Fitting a helical minibinder to the surface of NirD

Let's begin with the surface we are going to cover. It belongs to NirD, the small subunit of nitrite reductase from Bacillales, and it is built mostly of strands and loops, with hydrophobic and charged side chains close together.

Here is the target: MGSVKQVAASRVKLARLDELPLGTGKTVRLGALELAVFRLGDDTVRAVENRCPHKNGVLAEGMVSGHYVFCPMHDRKIDLNDGLVQKPDDGCVKTFGTWVEDGVVWVDVG

And here is our starting binder, 90 residues long: SDEFEREIRKTMKKLDKVKKISRQEKKNAIKHMLRIIGQESEEEVERLADMTFKEIGEVFIERIRKSPESKKAKKRFRRFLEGFLDAKLQ

In silico complex, binder last:
């Protein structure tokens, strides 16, 4: 972890907005925390835990449509706004607040 | 054709009428559909992306019919496509 530490208890730089792919996500590791970060079609950014609750699928590798991601392993549809797995399935993932300032994406990990 | 095939054709026809599906989003959906049947390949994604959703539907109906786990593939395919169409209609 060298000299790169979280600034304040909770706010961390994730990436530049233009470095985030459209249509899928990016895995970002912050210590023990593993995030899936998504740039949506309107350049809104969402961040969730990277592992699907069903079989631990890597959500950053999932297909994004609108504000949903489809887990690559078993097609769980997850709402990126609230982290809830959509019916008929169950479960959730933790979501993290994000915002964009001057082309830089920040996350609230606390 | 059976109920599965009719449902898929109906959904694919609707998807062809949705104008807000970018080529990259279409490729991502194709990739997911190929993953369901264990045939994921970037070359195949690129090839299928040049087709209409109607044509893509016919490809997958045929491949799922030949799949050794056809019933499981049909369930996943139907679920995915319904979720995808719903997301695009919002």
């Amino acid at each position: 972890m060298g000299s790169v530490k979280q600034v304040a208890a909770s706010r961390v730089k994730l990436a530049r907005l233009d470095e985030l792919p459209l249509g899928t996500g990016k895995t970002v590791r912050l210590g023990a925390l593993e995030l899936a970060v998504f740039r949506l079609g309107d350049d809104t950014v969402r961040a969730v835990e990277n592992r699907c609750p069903h079989k631990n699928g890597v959500l950053a590798e999932g297909m994004v449509s609108g504000h949903y991601v489809f887990c690559p392993m078993h097609d769980r549809k997850i709402d990126l706004n609230d982290g809830l797995v959509q019916k008929p399935d169950d479960g959730c993932v933790k979501t993290f607040g994000t915002w964009v300032e001057d082309g830089v994406v920040w996350v609230d990990v606390g | 054709s059976d109920e599965f095939e009719r449902e898929i054709r109906k959904t694919m026809k609707k998807l062809d009428k949705v104008k807000k599906i970018s080529r990259q989003e279409k490729k991502n959906a194709i990739k997911h559909m190929l993953r369901i049947i264990g045939q994921e390949s970037e070359e195949e994604v690129e090839r299928l992306a040049d087709m209409t959703f109607k044509e893509i539907g016919e490809v997958f109906i045929e491949r799922i019919r030949k799949s050794p786990e056809s019933k499981k593939a049909k369930k996943r395919f139907r679920r995915f496509l319904e979720g995808f169409l719903d997301a695009k209609l919002q």

Every structure and every effect on binding that follows is computed, and none is measured. We compare each mutant with the template, meaning the best design so far. The first template has no reliable predicted position on NirD, so we cannot say what its residues touch.

Our first mutant combines Q24E in binder helix 2 with R76N and D86N in helix 5. If these swaps are introduced, the predicted verdict for binding is impairment. The binder still finds no settled position, so contacts offer no explanation, and we cannot blame any single swap.

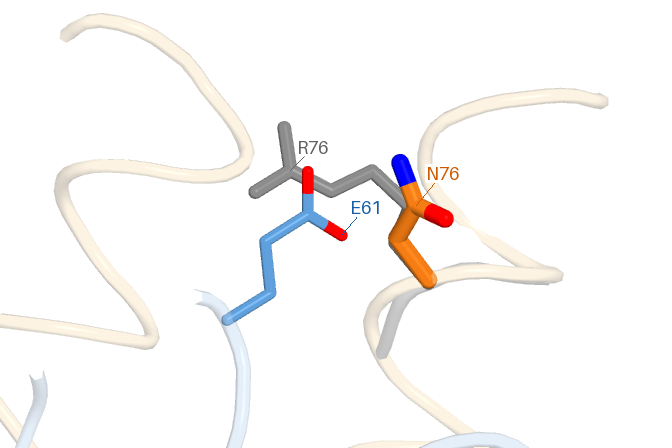
R76N near target Glu61, with the old binder laid onto the new pose, the old side chain in gray, the new one in orange and the target in blue. The close-ups each come from a single predicted structure, whose polar contacts are dashed; some don't hold up in repeat predictions, and the text doesn't count them.

Next comes I61L, which moves the branch point of a hydrophobic side chain in binder helix 4. From what the model says, I61L likely has little or no effect on binding. The leucine makes no lasting contact with NirD, which may be why the difference hardly registers. We keep the template.

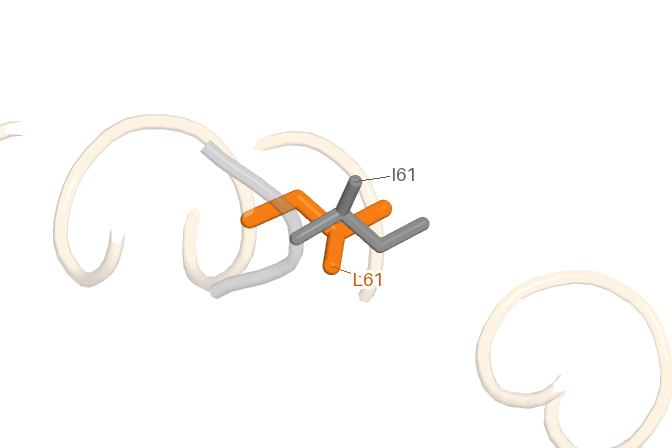
I61L, with no target residue near enough to draw.

Now take E25L, which exchanges an acid in binder helix 2 for a hydrophobic side chain. The thing to note on E25L is that predicted binding goes down. With the placement uncertain both before and after, we have no structural reason to give.

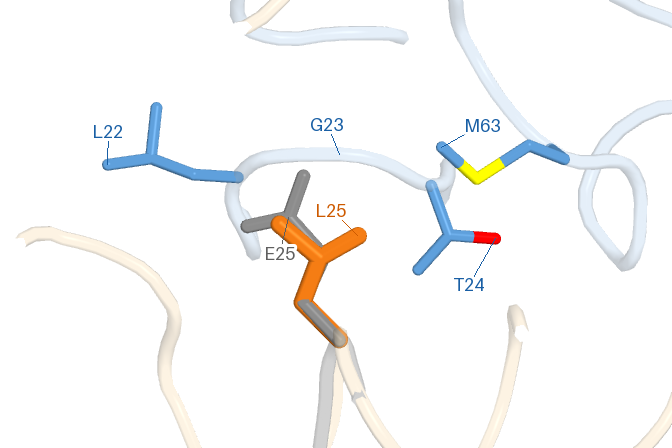
E25L with target Leu22, Gly23, Thr24 and Met63, the old binder overlaid on the new pose.

The following mutant revisits that glutamate with E25S, adding F84W in helix 5 and Q90L at the binder's tail. These swaps reduce predicted affinity for the target. Again no trustworthy arrangement emerges, and their individual effects cannot be separated.

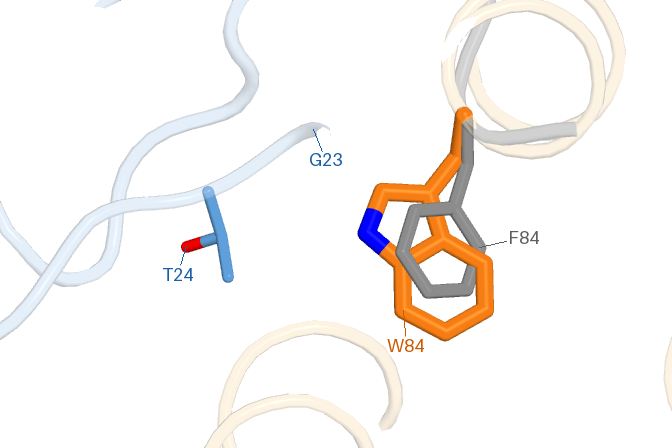
F84W with target Gly23 and Thr24, the old binder overlaid on the new pose.

G83Y puts a large aromatic ring where binder helix 5 has only a glycine. What G83Y does, basically, is reduce modelled binding. The added bulk could be unwelcome, but the complex is too uncertain to show that.

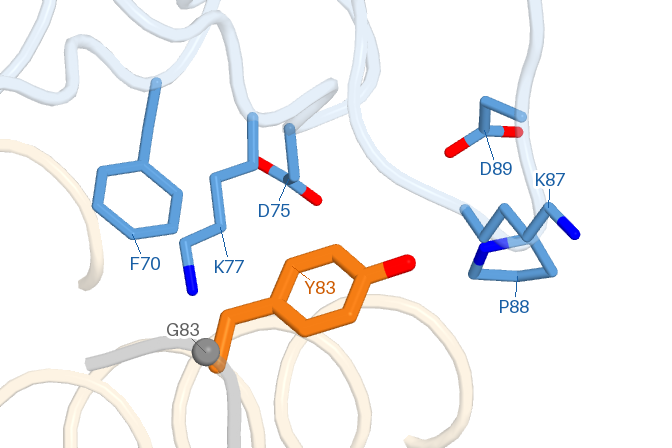
G83Y among target Phe70, Asp75, Lys77, Lys87, Pro88 and Asp89.

Back in binder helix 2, Q24H trades an amide for an imidazole ring. Carrying Q24H, the binder is expected to bind much like the template. The histidine only grazes target Leu22 and Gly23, probably too lightly to matter. We are still working from the starting sequence.

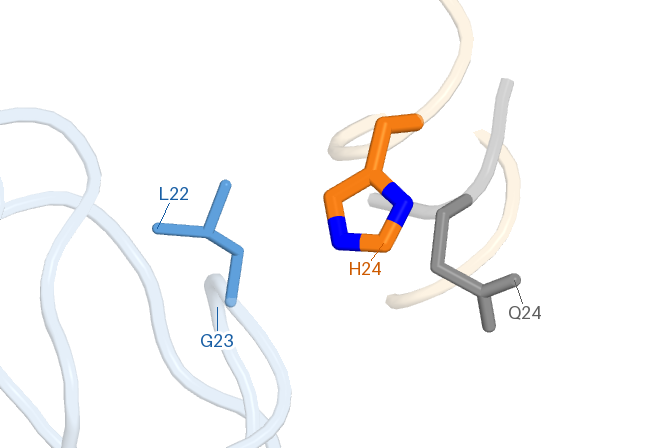
Q24H beside target Leu22 and Gly23.

Now we spread swaps along the binder: K10E in helix 1, A29V in helix 2, V45A in helix 3 and K66A in helix 4. If these are introduced, the computed verdict is improvement. Binder Val29 rests against target Met63, while the other new residues make no persistent contact with NirD. Valine offers the flexible methionine more hydrophobic surface than alanine does, which is a plausible contribution, though the other swaps might act through the binder's fold or charge. All four go into the new template.

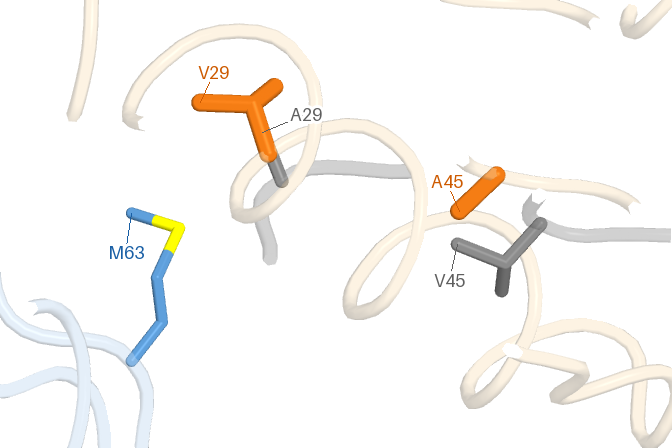
A29V and V45A, shown with target Met63.

On that template we try F4Y in helix 1, E43K in helix 3 and A87V in helix 5. Binder Phe4 and Glu43 have no regular partner on the target, while Ala87 leans on target Tyr68. From what the model says, this combination likely enhances binding, and by a lot. Tyr4 and Lys43 stay out of the interface, but Val87 spans target Ser65, Tyr68 and Phe70. Elsewhere, binder Glu25 loses a hydrogen bond to target Ser65, and binder Asn28 and Phe80 lose touch with target Met63 and Asp75, respectively. Fuller packing against the aromatic rings may outweigh those losses, although A87V is not tested alone. We carry all three swaps forward.

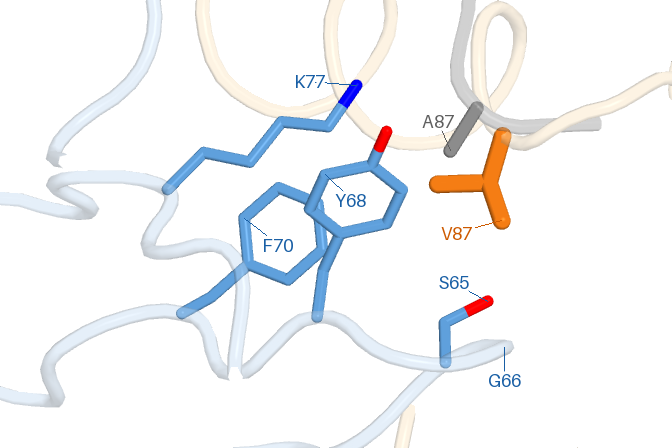
A87V with target Ser65, Gly66, Tyr68, Phe70 and Lys77.

Consider G83V, one helical turn away. In the template, the backbone of binder Gly83 forms a hydrogen bond with target Lys77. Note that with G83V, predicted binding goes down sharply. The valine presses against target Phe70 and Lys77, and that hydrogen bond is gone. Binder Val87 exchanges target Phe70 for Lys77, while binder Arg76 gains a hydrogen bond to the backbone of target Pro72 and contact with Asp75. New contacts, then, need not mean a better fit. Glycine probably lets the helix approach in a way that a side chain disturbs.

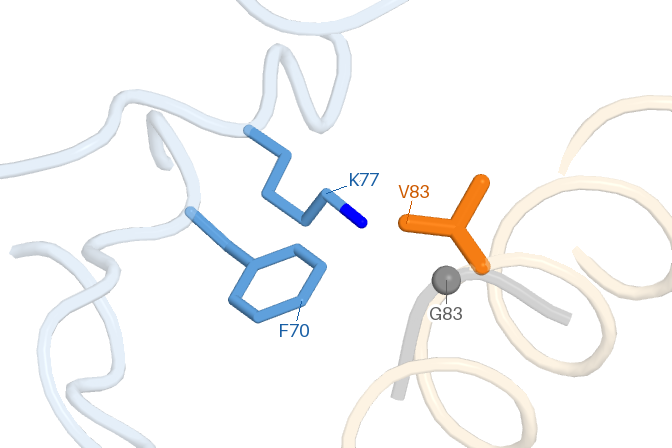
G83V next to target Phe70 and Lys77.

The next mutant joins V29F and H32Y in helix 2 with Q90V at the tail. Binder Val29 touches target Met63, and Gln90 just brushes target Gly66. Binder His32 nestles among target Met63, Phe70 and Asp75, hydrogen bonding to the aspartate. These swaps greatly reduce predicted affinity for the target. The binder can no longer be placed reliably. Two larger rings may crowd the space around Met63, but we cannot divide up the blame.

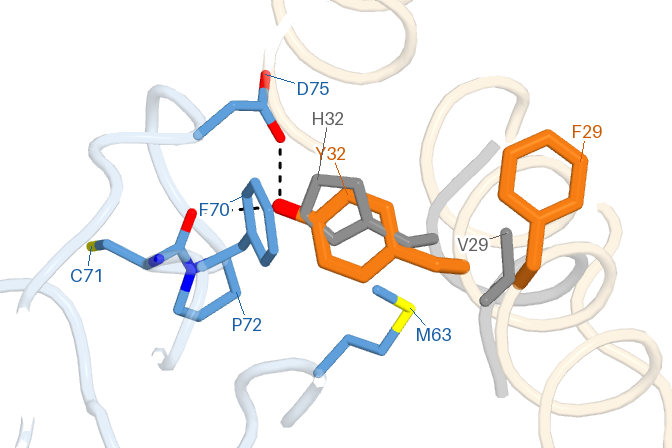
H32Y and V29F with target Met63, Phe70, Cys71, Pro72 and Asp75.

We can also make those same two neighbours of target Met63 aliphatic, with V29I and H32L. They come with D86W in helix 5, where binder Asp86 has a salt bridge to target Lys77. What this trio does, basically, is cut modelled binding severely. No dependable complex remains. Leucine cannot supply the histidine's hydrogen bond, nor tryptophan the aspartate's charge, so lost polar pairing is a reasonable suspicion.

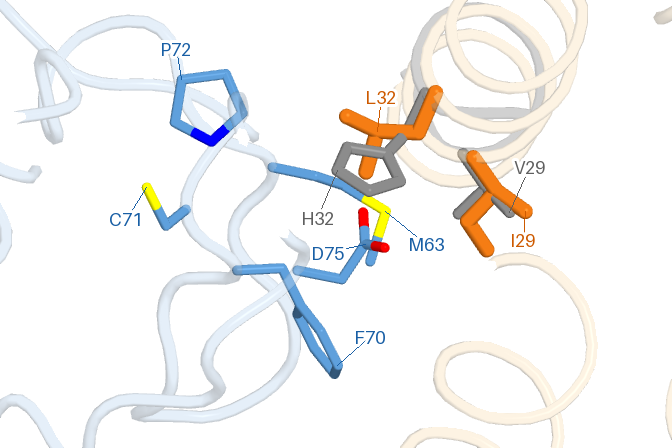
H32L and V29I with target Met63, Phe70, Cys71, Pro72 and Asp75, the mutant superimposed on the earlier design's pose.

Now a single swap in helix 5, F84R. Binder Phe84 lies against target Met63 and Ser65. Carrying F84R, the binder is predicted to bind far worse than the template. It loses its defined seat on NirD, presumably because a charged group is costly to bury against methionine.

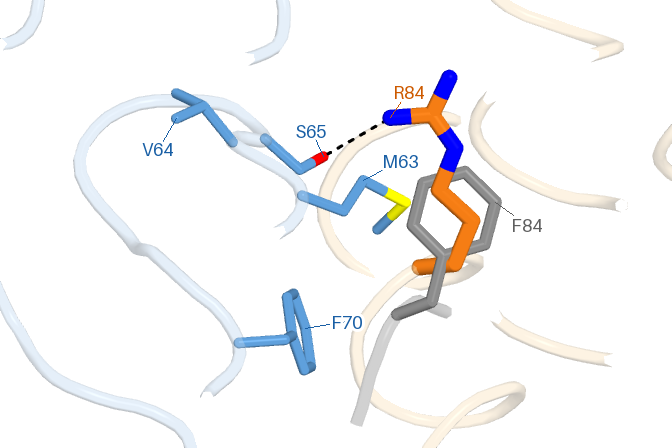
F84R with target Met63, Val64, Ser65 and Phe70.

F84E puts the opposite charge in place of that same ring on Met63 and Ser65. If it is introduced, the predicted verdict is severe impairment. The binder adopts a different pose, in which Glu84 has no stable contact with the target. Taking both charges together, we can infer that this spot prefers a nonpolar side chain.

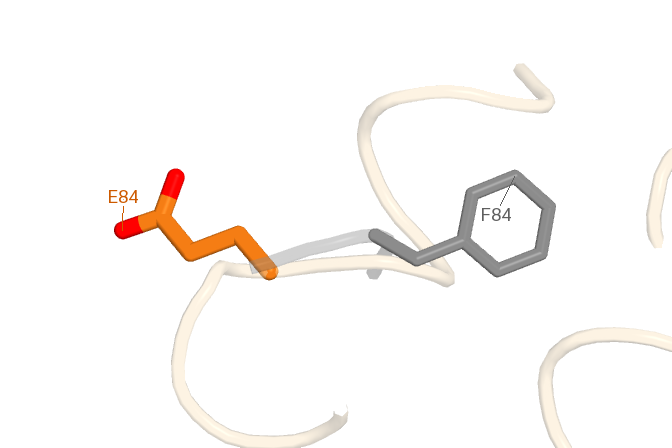
F84E, with the old binder laid onto the new pose and no target residue close enough to draw.

Here is a broader mutant: R35M in helix 2, with R76Y, G83N and V87T in helix 5. Binder Arg35 hydrogen bonds to the backbone of target Glu61 and touches Pro72. Binder Arg76 bonds to the backbone of target Met73 and forms a salt bridge with Asp75. Gly83 has its backbone link to target Lys77, and Val87 covers target Ser65, Tyr68 and Phe70. From what the model says, this set likely diminishes binding a great deal. The binder's position becomes uncertain. Removing two positive charges, filling the space at the glycine and making position 87 more polar could each contribute.

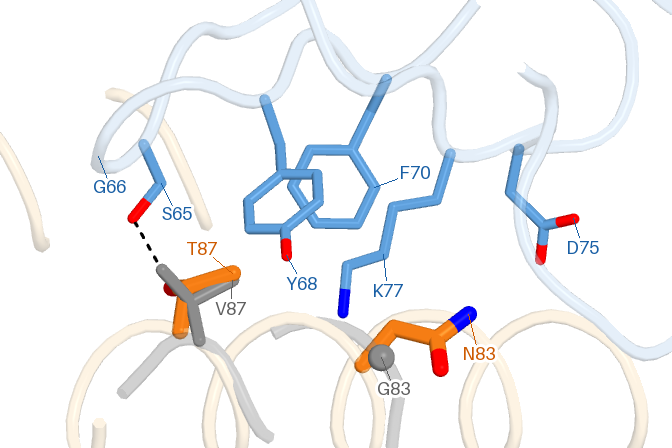
V87T and G83N with target Ser65, Gly66, Tyr68, Phe70, Asp75 and Lys77.

With F84M, a flexible nonpolar chain replaces the binder's ring on target Met63 and Ser65. The note here is that computed binding goes down. Met84 touches target Met63 and Phe70, and binder Asn28 regains Met63, while binder Val87 loses Phe70. The setback is smaller than with either charge, suggesting that hydrophobicity does part of the job and the ring's size or shape also matters. Phe84 stays.

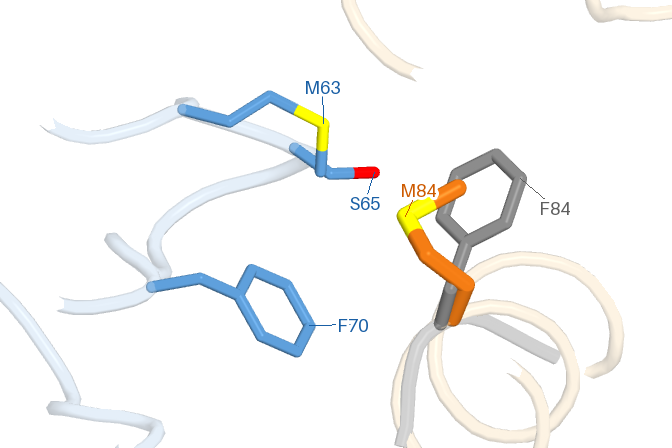
F84M with target Met63, Ser65 and Phe70.

T52S removes a methyl group from a binder loop, where Thr52 has no consistent contact with NirD. The T52S swap enhances predicted affinity for the target, and we keep it. The serine has no such contact either, yet the interface adjusts. Binder Glu25 recovers its hydrogen bond to target Ser65, and binder Asn28 and Phe80 return to target Met63 and Asp75. Meanwhile binder His32 leaves target Met63, and Val87 leaves target Phe70. The loop may influence how the helices sit, but the contacts do not directly explain the gain.

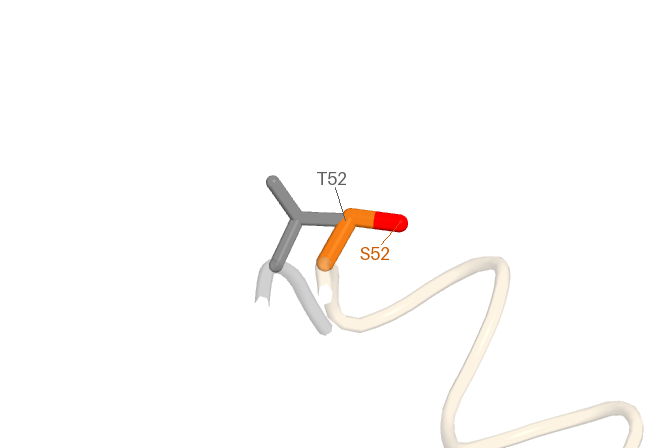
T52S, with no target residue within drawing range.

That gives us the best design, with a confidently modelled interface and far better predicted binding than the start. It carries F4Y, K10E, A29V, E43K, V45A, T52S, K66A and A87V.

Here is its sequence: SDEYEREIRETMKKLDKVKKISRQEKKNVIKHMLRIIGQESEKEAERLADMSFKEIGEVFIERIRASPESKKAKKRFRRFLEGFLDVKLQ

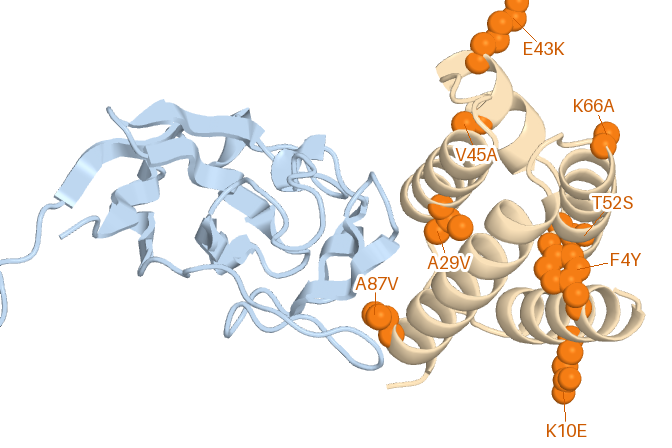
The whole final complex, with the target pale blue, the binder pale orange and side chains that differ from the start as orange spheres.

So what does NirD want from a binder? The predictions favor helices 2 and 5 laid over target Met63, Tyr68 and Phe70. On the binder, that means compact hydrophobic side chains at Val29 and Val87, and aromatic rings at Phe80 and Phe84. They also favor Gly83, whose backbone reaches target Lys77. Within the interface, the evidence is most direct for positions 83 and 84. The valines arrive alongside other swaps, and Phe80 is never varied.

Around that centre, the favored design supplies polar partners. Binder Glu25 bonds to target Ser65, and Asn28 borders target Met63. Binder His32 and Arg76 engage target Asp75, while binder Arg35 and Arg76 reach the target backbone. Binder Arg79 pairs with target Asp89, though it also sits near the like charge of the target's own Arg76.

The predictions argue against a charge at binder position 84, or even a methionine, against added bulk at 83, and, less directly, against stripping away the polar partners. They favor a closely fitted hydrophobic centre, with hydrogen bonds and salt bridges around its edge.